Client: The target is a bacterial Rrf2 family transcriptional regulator: MKLSTRGRYALRAMIDLAQNQYNNLQPISLRDISLRQDISLQYLEQLFNKLKKADLVKSTRGAGGGYLLAKEAERINAGNIIRAVEGPIVLVDCILAGKKINKDSPKRCKKIEDCTIRVLLEEVTQRINQTLDAVSLKDLCKIAQKIKEGQKDER
The starting binder is: GPSSAVRALLRALAPAVLEVMRRFGLRGRPRLAAEILRRVLGDEDGEYAEEVERIIEEVARELRQ

Modelled complex:
């Protein structure tokens, strides 16, 4: 599995939620996120169901209903968000297949070169997960804002 | 182009990819690093190819000092 559209949209939606929650501690509607991020409301509903099950957001009831972060932005990390909507983050399909379904797949690693590339990608996968777990949602908000401000300096 | 959120993610991941590649003796392989990052993004159509290459060059330069 790789970081797909689902993971990217979940990150964008969570950054949007956190940034707008900083301005006012009121629930944020999925419709507002949908308009700001250009993500369909139906897709956001699917993402937020998964994020809620992972205890990353909480819903509120009523006419002013919406979502809030379930915990501080510093305690939510990019790895939490991506895995909540994507499942495990892996770069090599044969890692999952070899461990789960087909134990007699000897032809996947016939060549030393193929095994070396697999080991490289396993190590990269582990480092990617570690990096994502070390980057908080608050860090992402700060980085995203700095990039946005850097682009404005052109004018 | 990629959103500021995607750029932030790529800037966080590029050092990790480059460091692992360095440990495997693969310094100076920016196309490989770009391919790994595009796989992470699920960028099958190459939508982010130019931005990924740009970010890798920037991060590699920063890692040199």
């Amino acid at each position: 599995m790789k970081l797909s559209t689902r993971g990217r949209y979940a990150l964008r939606a969570m950054i949007d939620l956190a940034q707008n929650q900083y301005n006012n501690l009121q629930p944020i509607s999925l419709r507002d996120i949908s308009l700001r991020q250009d993500i369909s409301l139906q897709y956001l509903e699917q993402l937020f169901n998964k994020l809620k099950k992972a205890d990353l957001v909480k819903s509120t009831r009523g006419a002013g209903g919406g979502y809030l972060l379930a915990k501080e932005a510093e305690r939510i990390n990019a790895g939490n968000i991506i895995r909540a909507v994507e499942g495990p983050i892996v770069l090599v399909d044969c890692i999952l297949a070899g461990k789960k379904i087909n134990k007699d797949s000897p032809k996947r690693c016939k060549k030393i070169e193929d095994c070396t590339i697999r080991v490289l990608l396993e190590e990269v996968t582990q480092r990617i997960n570690q990096t994502l777990d070390a980057v908080s949602l608050k860090d992402l908000c700060k980085i995203a804002q700095k990039i946005k401000e850097g682009q404005k300096d052109e004018r | 182009g990629p959103s500021s959120a995607v750029r932030a993610l790529l800037r966080a991941l590029a050092p990790a990819v480059l460091e692992v590649m360095r440990r495997f003796g693969l310094r100076g392989r920016p196309r490989l690093a770009a391919e790994i990052l595009r796989r992470v993004l699920g960028d099958e159509d190459g939508e982010y190819a130019e931005e990924v290459e740009r970010i890798i060059e920037e991060v590699a330069r920063e890692l040199r000092q």

Consultant: Every structure and outcome here comes from a computer prediction, not from an assay.

Client: How does G1S, at the binder's N-terminal tip, alter the interaction?

Consultant: The starting binder has no reliable pose, so G1 has no assignable contacts. The predicted interaction is essentially unaltered, and the pose remains uncertain. We keep the parent sequence.

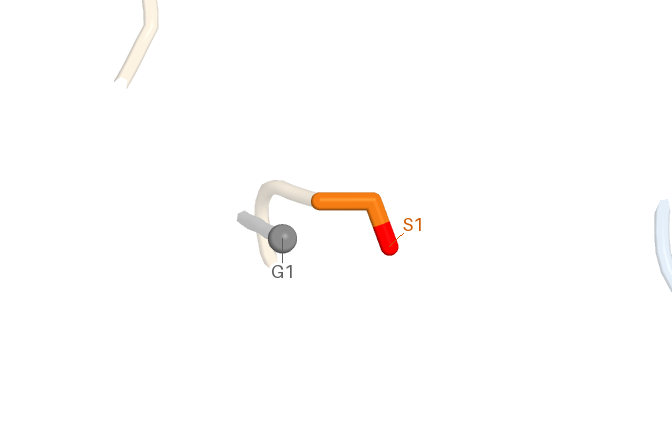
G1S, with no target residue near enough to draw; close-ups show old side chains in gray, new ones in orange and target residues in blue. Each close-up shows one of several predicted models, with close polar atoms joined by dashes; a bond that most other predictions lack is treated as absent in the text.

Client: Up, down or flat for L9R/V40F, in the binder's first and second helices?

Consultant: Neither old residue can be placed against the target yet. Predicted binding goes down, and we drop the pair. With the pose still unsettled, contacts cannot explain why.

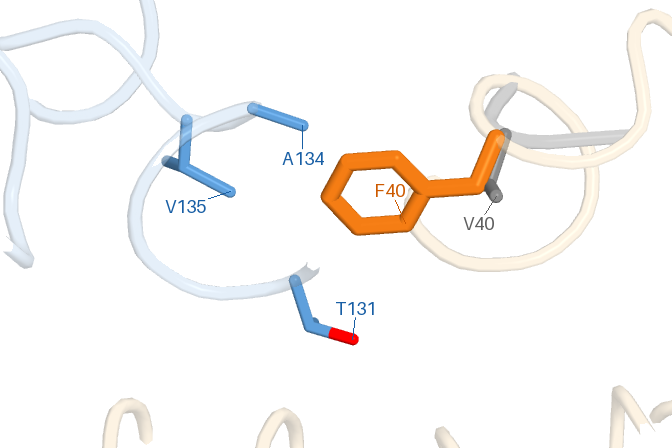
V40F beside target T131, A134 and V135, with the old binder overlaid on the new pose.

Client: Is P2N, in the N-terminal loop, worse than the parent sequence?

Consultant: P2 likewise has no defined partners. No, the variant is predicted to be better, and it becomes the parent sequence. A pose emerges, with N2 hydrogen-bonding to the backbone of target R12 and resting against R12, I15 and Q37. An amide that can donate hydrogen bonds, as proline cannot, probably anchors this end.

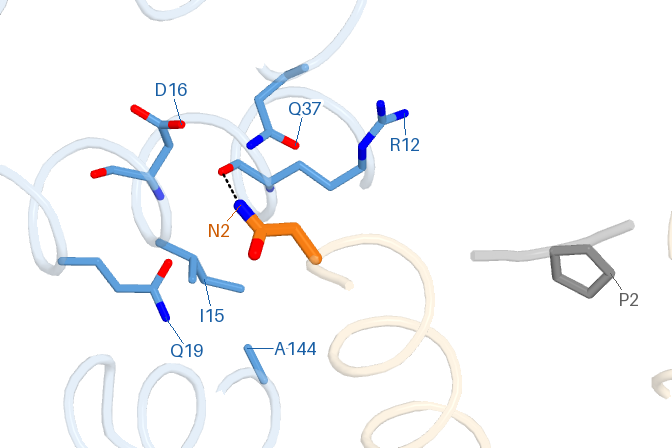
P2N with target R12, I15, D16, Q19, Q37 and A144, the old binder overlaid on the new pose.

Client: Does the binder attach better after L13K/R23N/L26Y?

Consultant: In helix 1, L13 lies against target I128, T131 and L132, while R23 forms a salt bridge with target E123 near the like-charged R127. Loop residue L26 contacts target L120. No, it is predicted to attach far less well, with no dependable pose. Lysine on a largely nonpolar patch is a plausible cause, but the three substitutions cannot be separated.

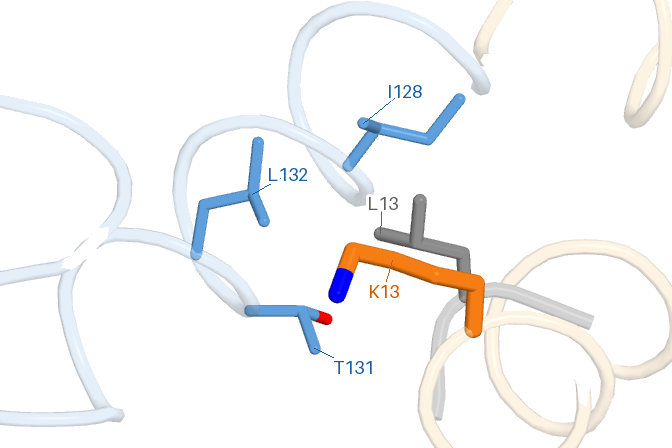
L13K beside target I128, T131 and L132.

Client: Is A12R/R39M deleterious?

Consultant: Binder A12 grazes target T131, and R39, in helix 2, hydrogen-bonds to the backbone of target C94. No, the pair is predicted to be advantageous, and we carry both forward. The binder's new R12 reaches target V135, while M39 brushes target K2 and L91. Added nonpolar contact may outweigh the lost hydrogen bond, though neither substitution can take the credit alone.

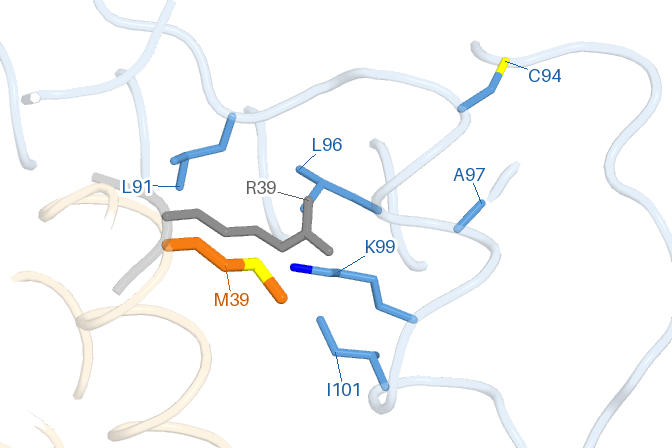
R39M among target L91, C94, L96, A97, K99 and I101.

Client: Could A8T give a tighter hold?

Consultant: A8, in helix 1, only just reaches target I143. No, the predicted hold is looser. T8 sits more fully against I143, but binder N2 loses its packing with target I15 and Q37, and binder A5 leaves target A144. The branched side chain may nudge the helix out of place.

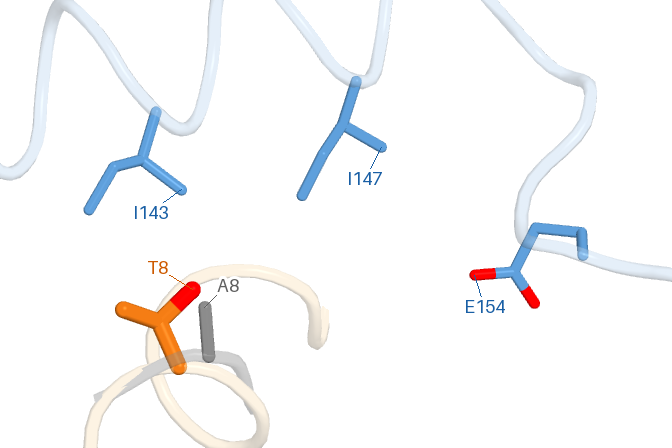
A8T near target I143, I147 and E154.

Client: What does L13W/V40L do to the interaction?

Consultant: L13 occupies the target's I128, T131 and L132 patch. V40 contacts target L91 and I128 and shares a backbone hydrogen bond with target L3. The predicted interaction is greatly diminished, and the pose becomes unreliable. Tryptophan may be too bulky for that patch, although V40L could contribute.

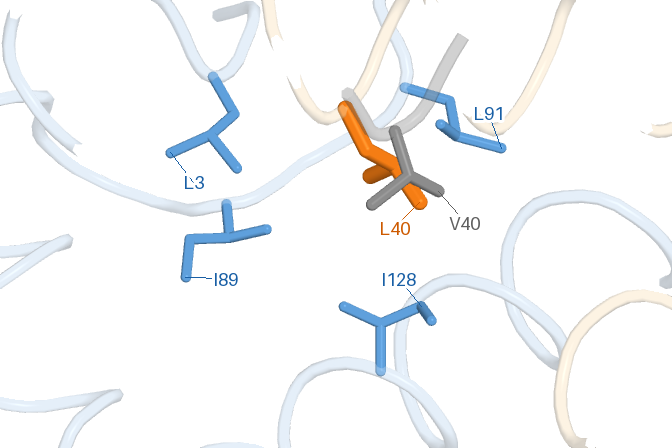
V40L among target L3, I89, L91 and I128.

Client: Up, down or flat for N2Q?

Consultant: N2 hydrogen-bonds to target Q37 and the R12 backbone, and nestles against both residues and I15. Down, in the prediction. Q2 finds no lasting partner, while binder A5 loses target A144 and binder V6 loses target L11. One extra methylene apparently puts the same amide out of register.

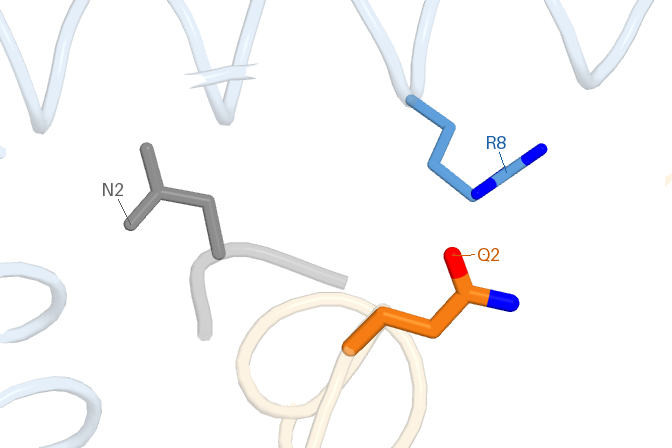
N2Q near target R8, with the old binder overlaid on the new pose.

Client: Is L13E worse than the parent sequence?

Consultant: L13 still covers target I128, T131 and L132. Yes, it is predicted to be far worse, with no trustworthy pose. This isolates position 13, where burying a carboxylate is probably costly. Together with the lysine and tryptophan variants, it suggests a need for a medium-sized hydrophobic residue.

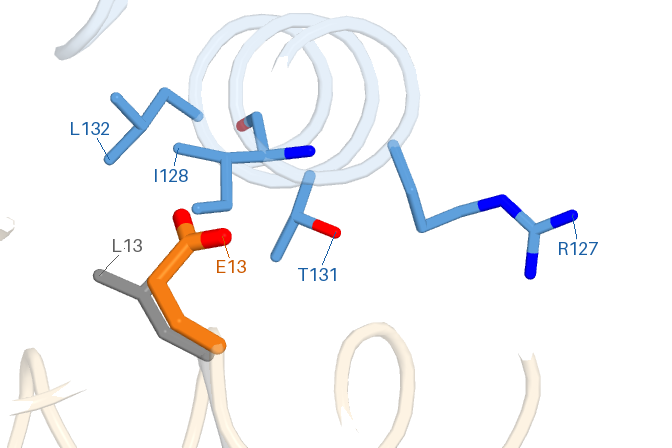
L13E with target R127, I128, T131 and L132, the variant overlaid on the earlier pose.

Client: Does the binder attach better with L9P?

Consultant: L9 fits against target A78, L132 and V135. No, predicted attachment is much poorer, and no clear pose survives. Proline gives up leucine's nonpolar reach and lacks a backbone NH, so it probably distorts helix 1 too.

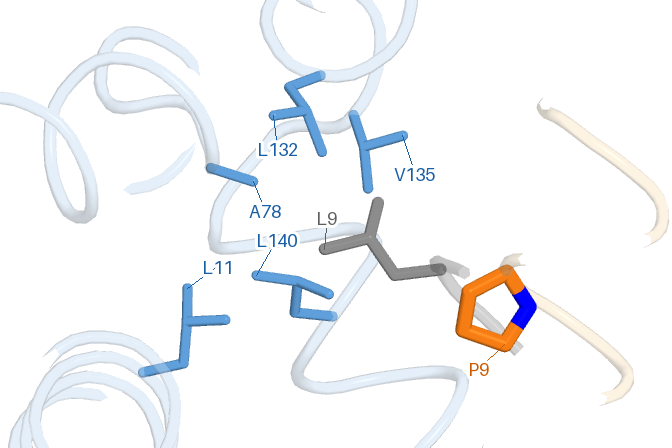
L9P among target L11, A78, L132, V135 and L140.

Client: Is S3E, at the start of helix 1, deleterious?

Consultant: S3 makes only glancing contact with target R12. No, the substitution is predicted to help, and it joins the parent sequence. E3 forms salt bridges with target R8 and R12 and lies along R12. The neighboring arginines appear to reward a negative charge long enough to reach both.

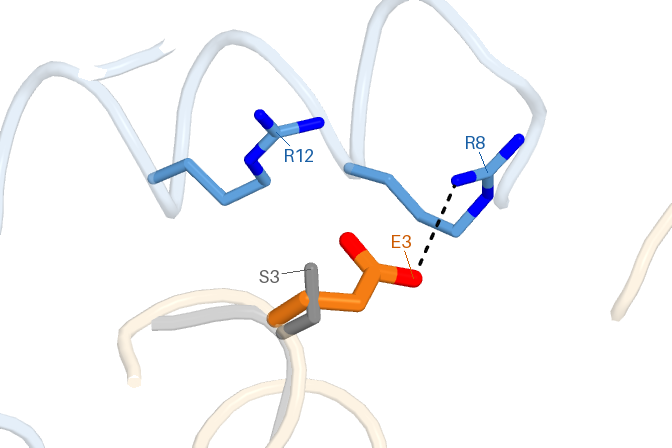
S3E beside target R8 and R12.

Client: Could V40F by itself tighten the hold?

Consultant: V40 has its backbone bond to target L3 and rests on L91 and I128. No, the predicted hold stays similar, so valine remains. F40 contacts target L3, I89, I128 and L132, but the L91 contact and backbone bond disappear. The site seems to accept a ring by trading one set of interactions for another.

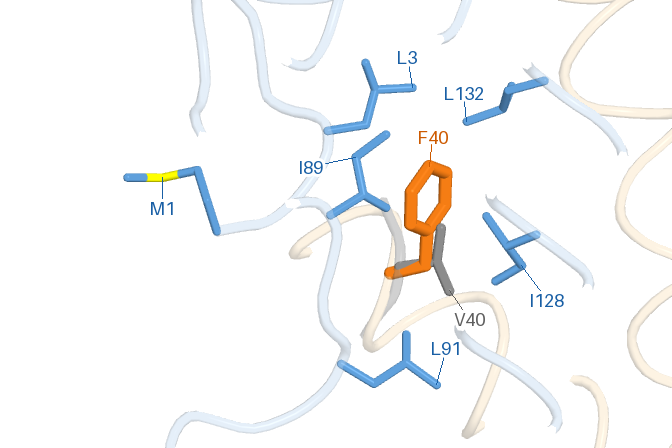
V40F among target M1, L3, I89, L91, I128 and L132.

Client: How does E3P alter the interaction?

Consultant: E3 bridges target R8 and R12. The modelled interaction is sharply diminished. P3 has no stable contact, and binder N2 loses its bond to the target R12 backbone and its packing with Q37. Binder A8 replaces A5 against target I143. Removing the charge and restricting the backbone probably unseat the N-terminal anchor.

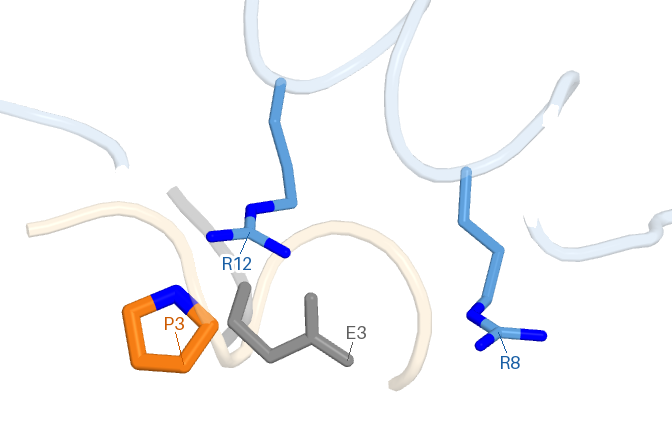
E3P beside target R8 and R12.

Client: Up, down or flat for V17I?

Consultant: V17, in helix 1, skims target V124 and I128. Predicted binding goes up, and we keep the substitution. I17 settles onto I128, and binder L10 gains contact with target R8. The extra carbon likely closes a small gap on this nonpolar surface.

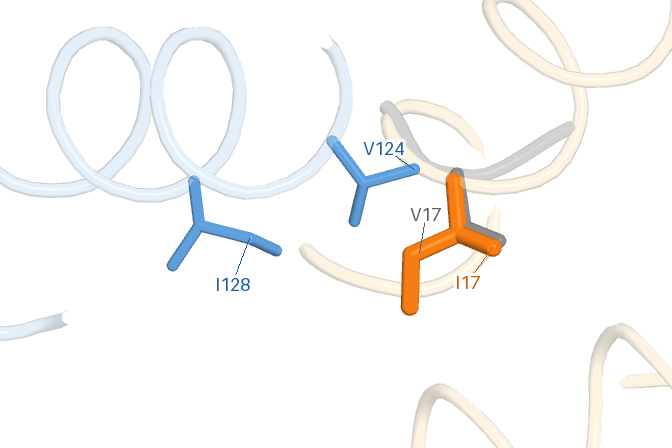
V17I beside target V124 and I128.

Client: Is V6I worse than the parent sequence?

Consultant: V6, also in helix 1, sits against target R8 and L11. Yes, it is predicted to be worse. I6 contacts target R8 and R12 but not L11, and binder E3 loses its salt bridge to R8. Binder L10 leaves target L3, and A8 again displaces A5 from target I143. Here an extra carbon seems to crowd a snug site.

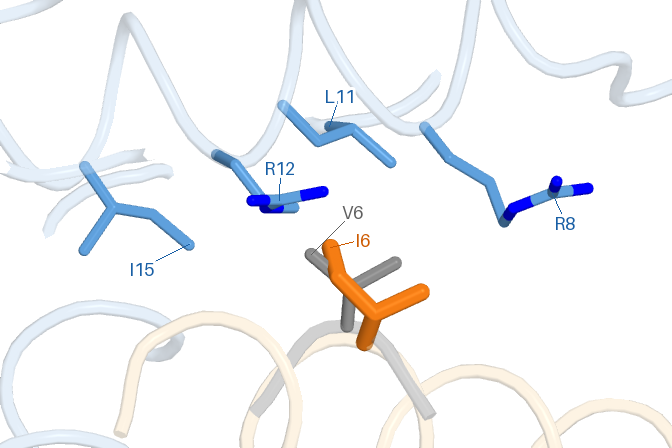
V6I among target R8, L11, R12 and I15.

Client: Does the binder attach better after G1S/R23E?

Consultant: G1 has no steady partner, and R23 pairs with target E123. Yes, it is predicted to attach better, and both enter the parent sequence. S1 lightly touches target A144 and I147. E23 forms a salt bridge with target R127, despite sitting near the like-charged E123. Binder R12 loses target V135, and binder E44 loses its salt bridge to target K2. The new charge pairing may help, but G1S was tested alone only before a pose existed, so the credit stays unassigned.

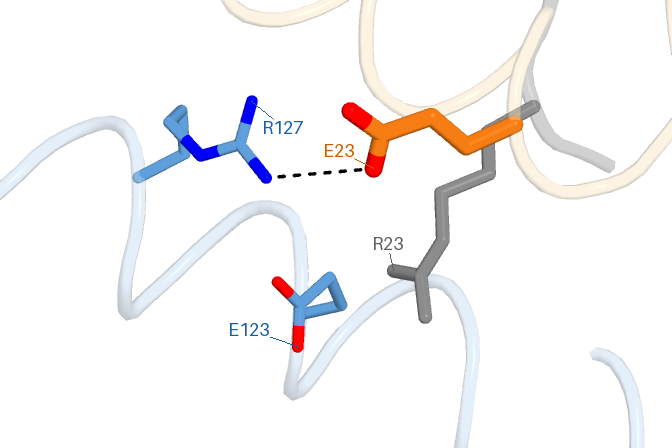
R23E beside target E123 and R127.

Client: Is A5T/L10Y/A49R deleterious?

Consultant: A5 contacts target I143 and A144, L10 contacts target L3 and R8, and A49, in helix 3, has no regular partner. No, the combination is predicted to be advantageous, and all three stay. T5 adds target I15 and L140, while Y10 and binder L9 both gain target L11. R49 remains without steady contact. Fuller packing along helix 1 is the likely reason, though no substitution is isolated.

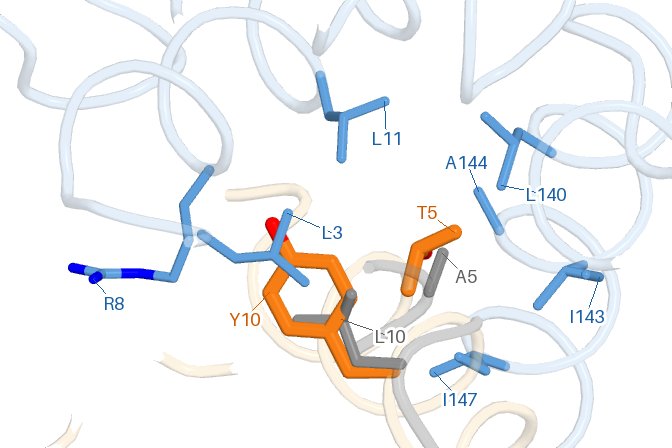
A5T and L10Y with target L3, R8, L11, L140, I143, A144 and I147.

Client: Which design is best overall?

Consultant: That last variant, which has a confident modelled interface and is predicted to bind far better than the start: SNESTVRALYRRLAPAILEVMREFGLRGRPRLAAEILRMVLGDEDGEYREEVERIIEEVARELRQ

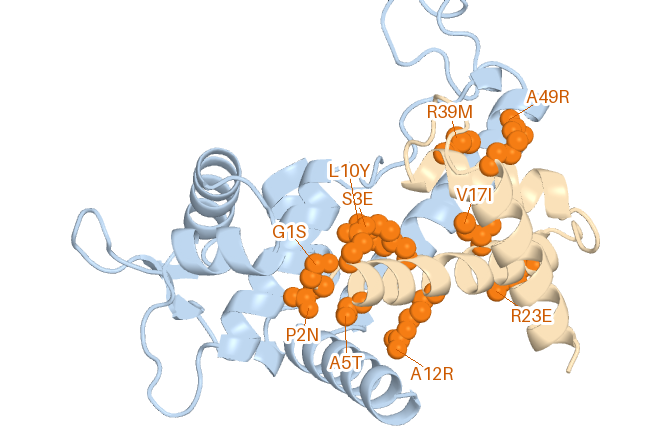
The final complex, with the target pale blue, the binder pale orange and side chains that differ from the start as orange spheres.

Client: What does this target want from a binder?

Consultant: The predictions favor a polar anchor followed by a closely fitted, mostly hydrophobic helix. The anchor is asparagine at binder position 2, bonding to target Q37 and the R12 backbone, and glutamate at 3, pairing with target R8 and R12.

Along the helix, they favor valine at 6, leucine at 9 and 13, and isoleucine at 17, covering target L11, A78, I128, L132 and V135. Binder T5 and Y10 extend the packing, and E19 and E23 pair with target R127, although their individual contributions are untested. Binder V20, F24, L26 and I36 cover the target's V119 to V124 stretch. Position 40 accepts valine or phenylalanine near target L3 and I128.

The predictions argue against proline at 3 or 9, charge at 13 and possibly great bulk there, and even modest enlargement at 2, 6 or 8, where it costs neighboring contacts.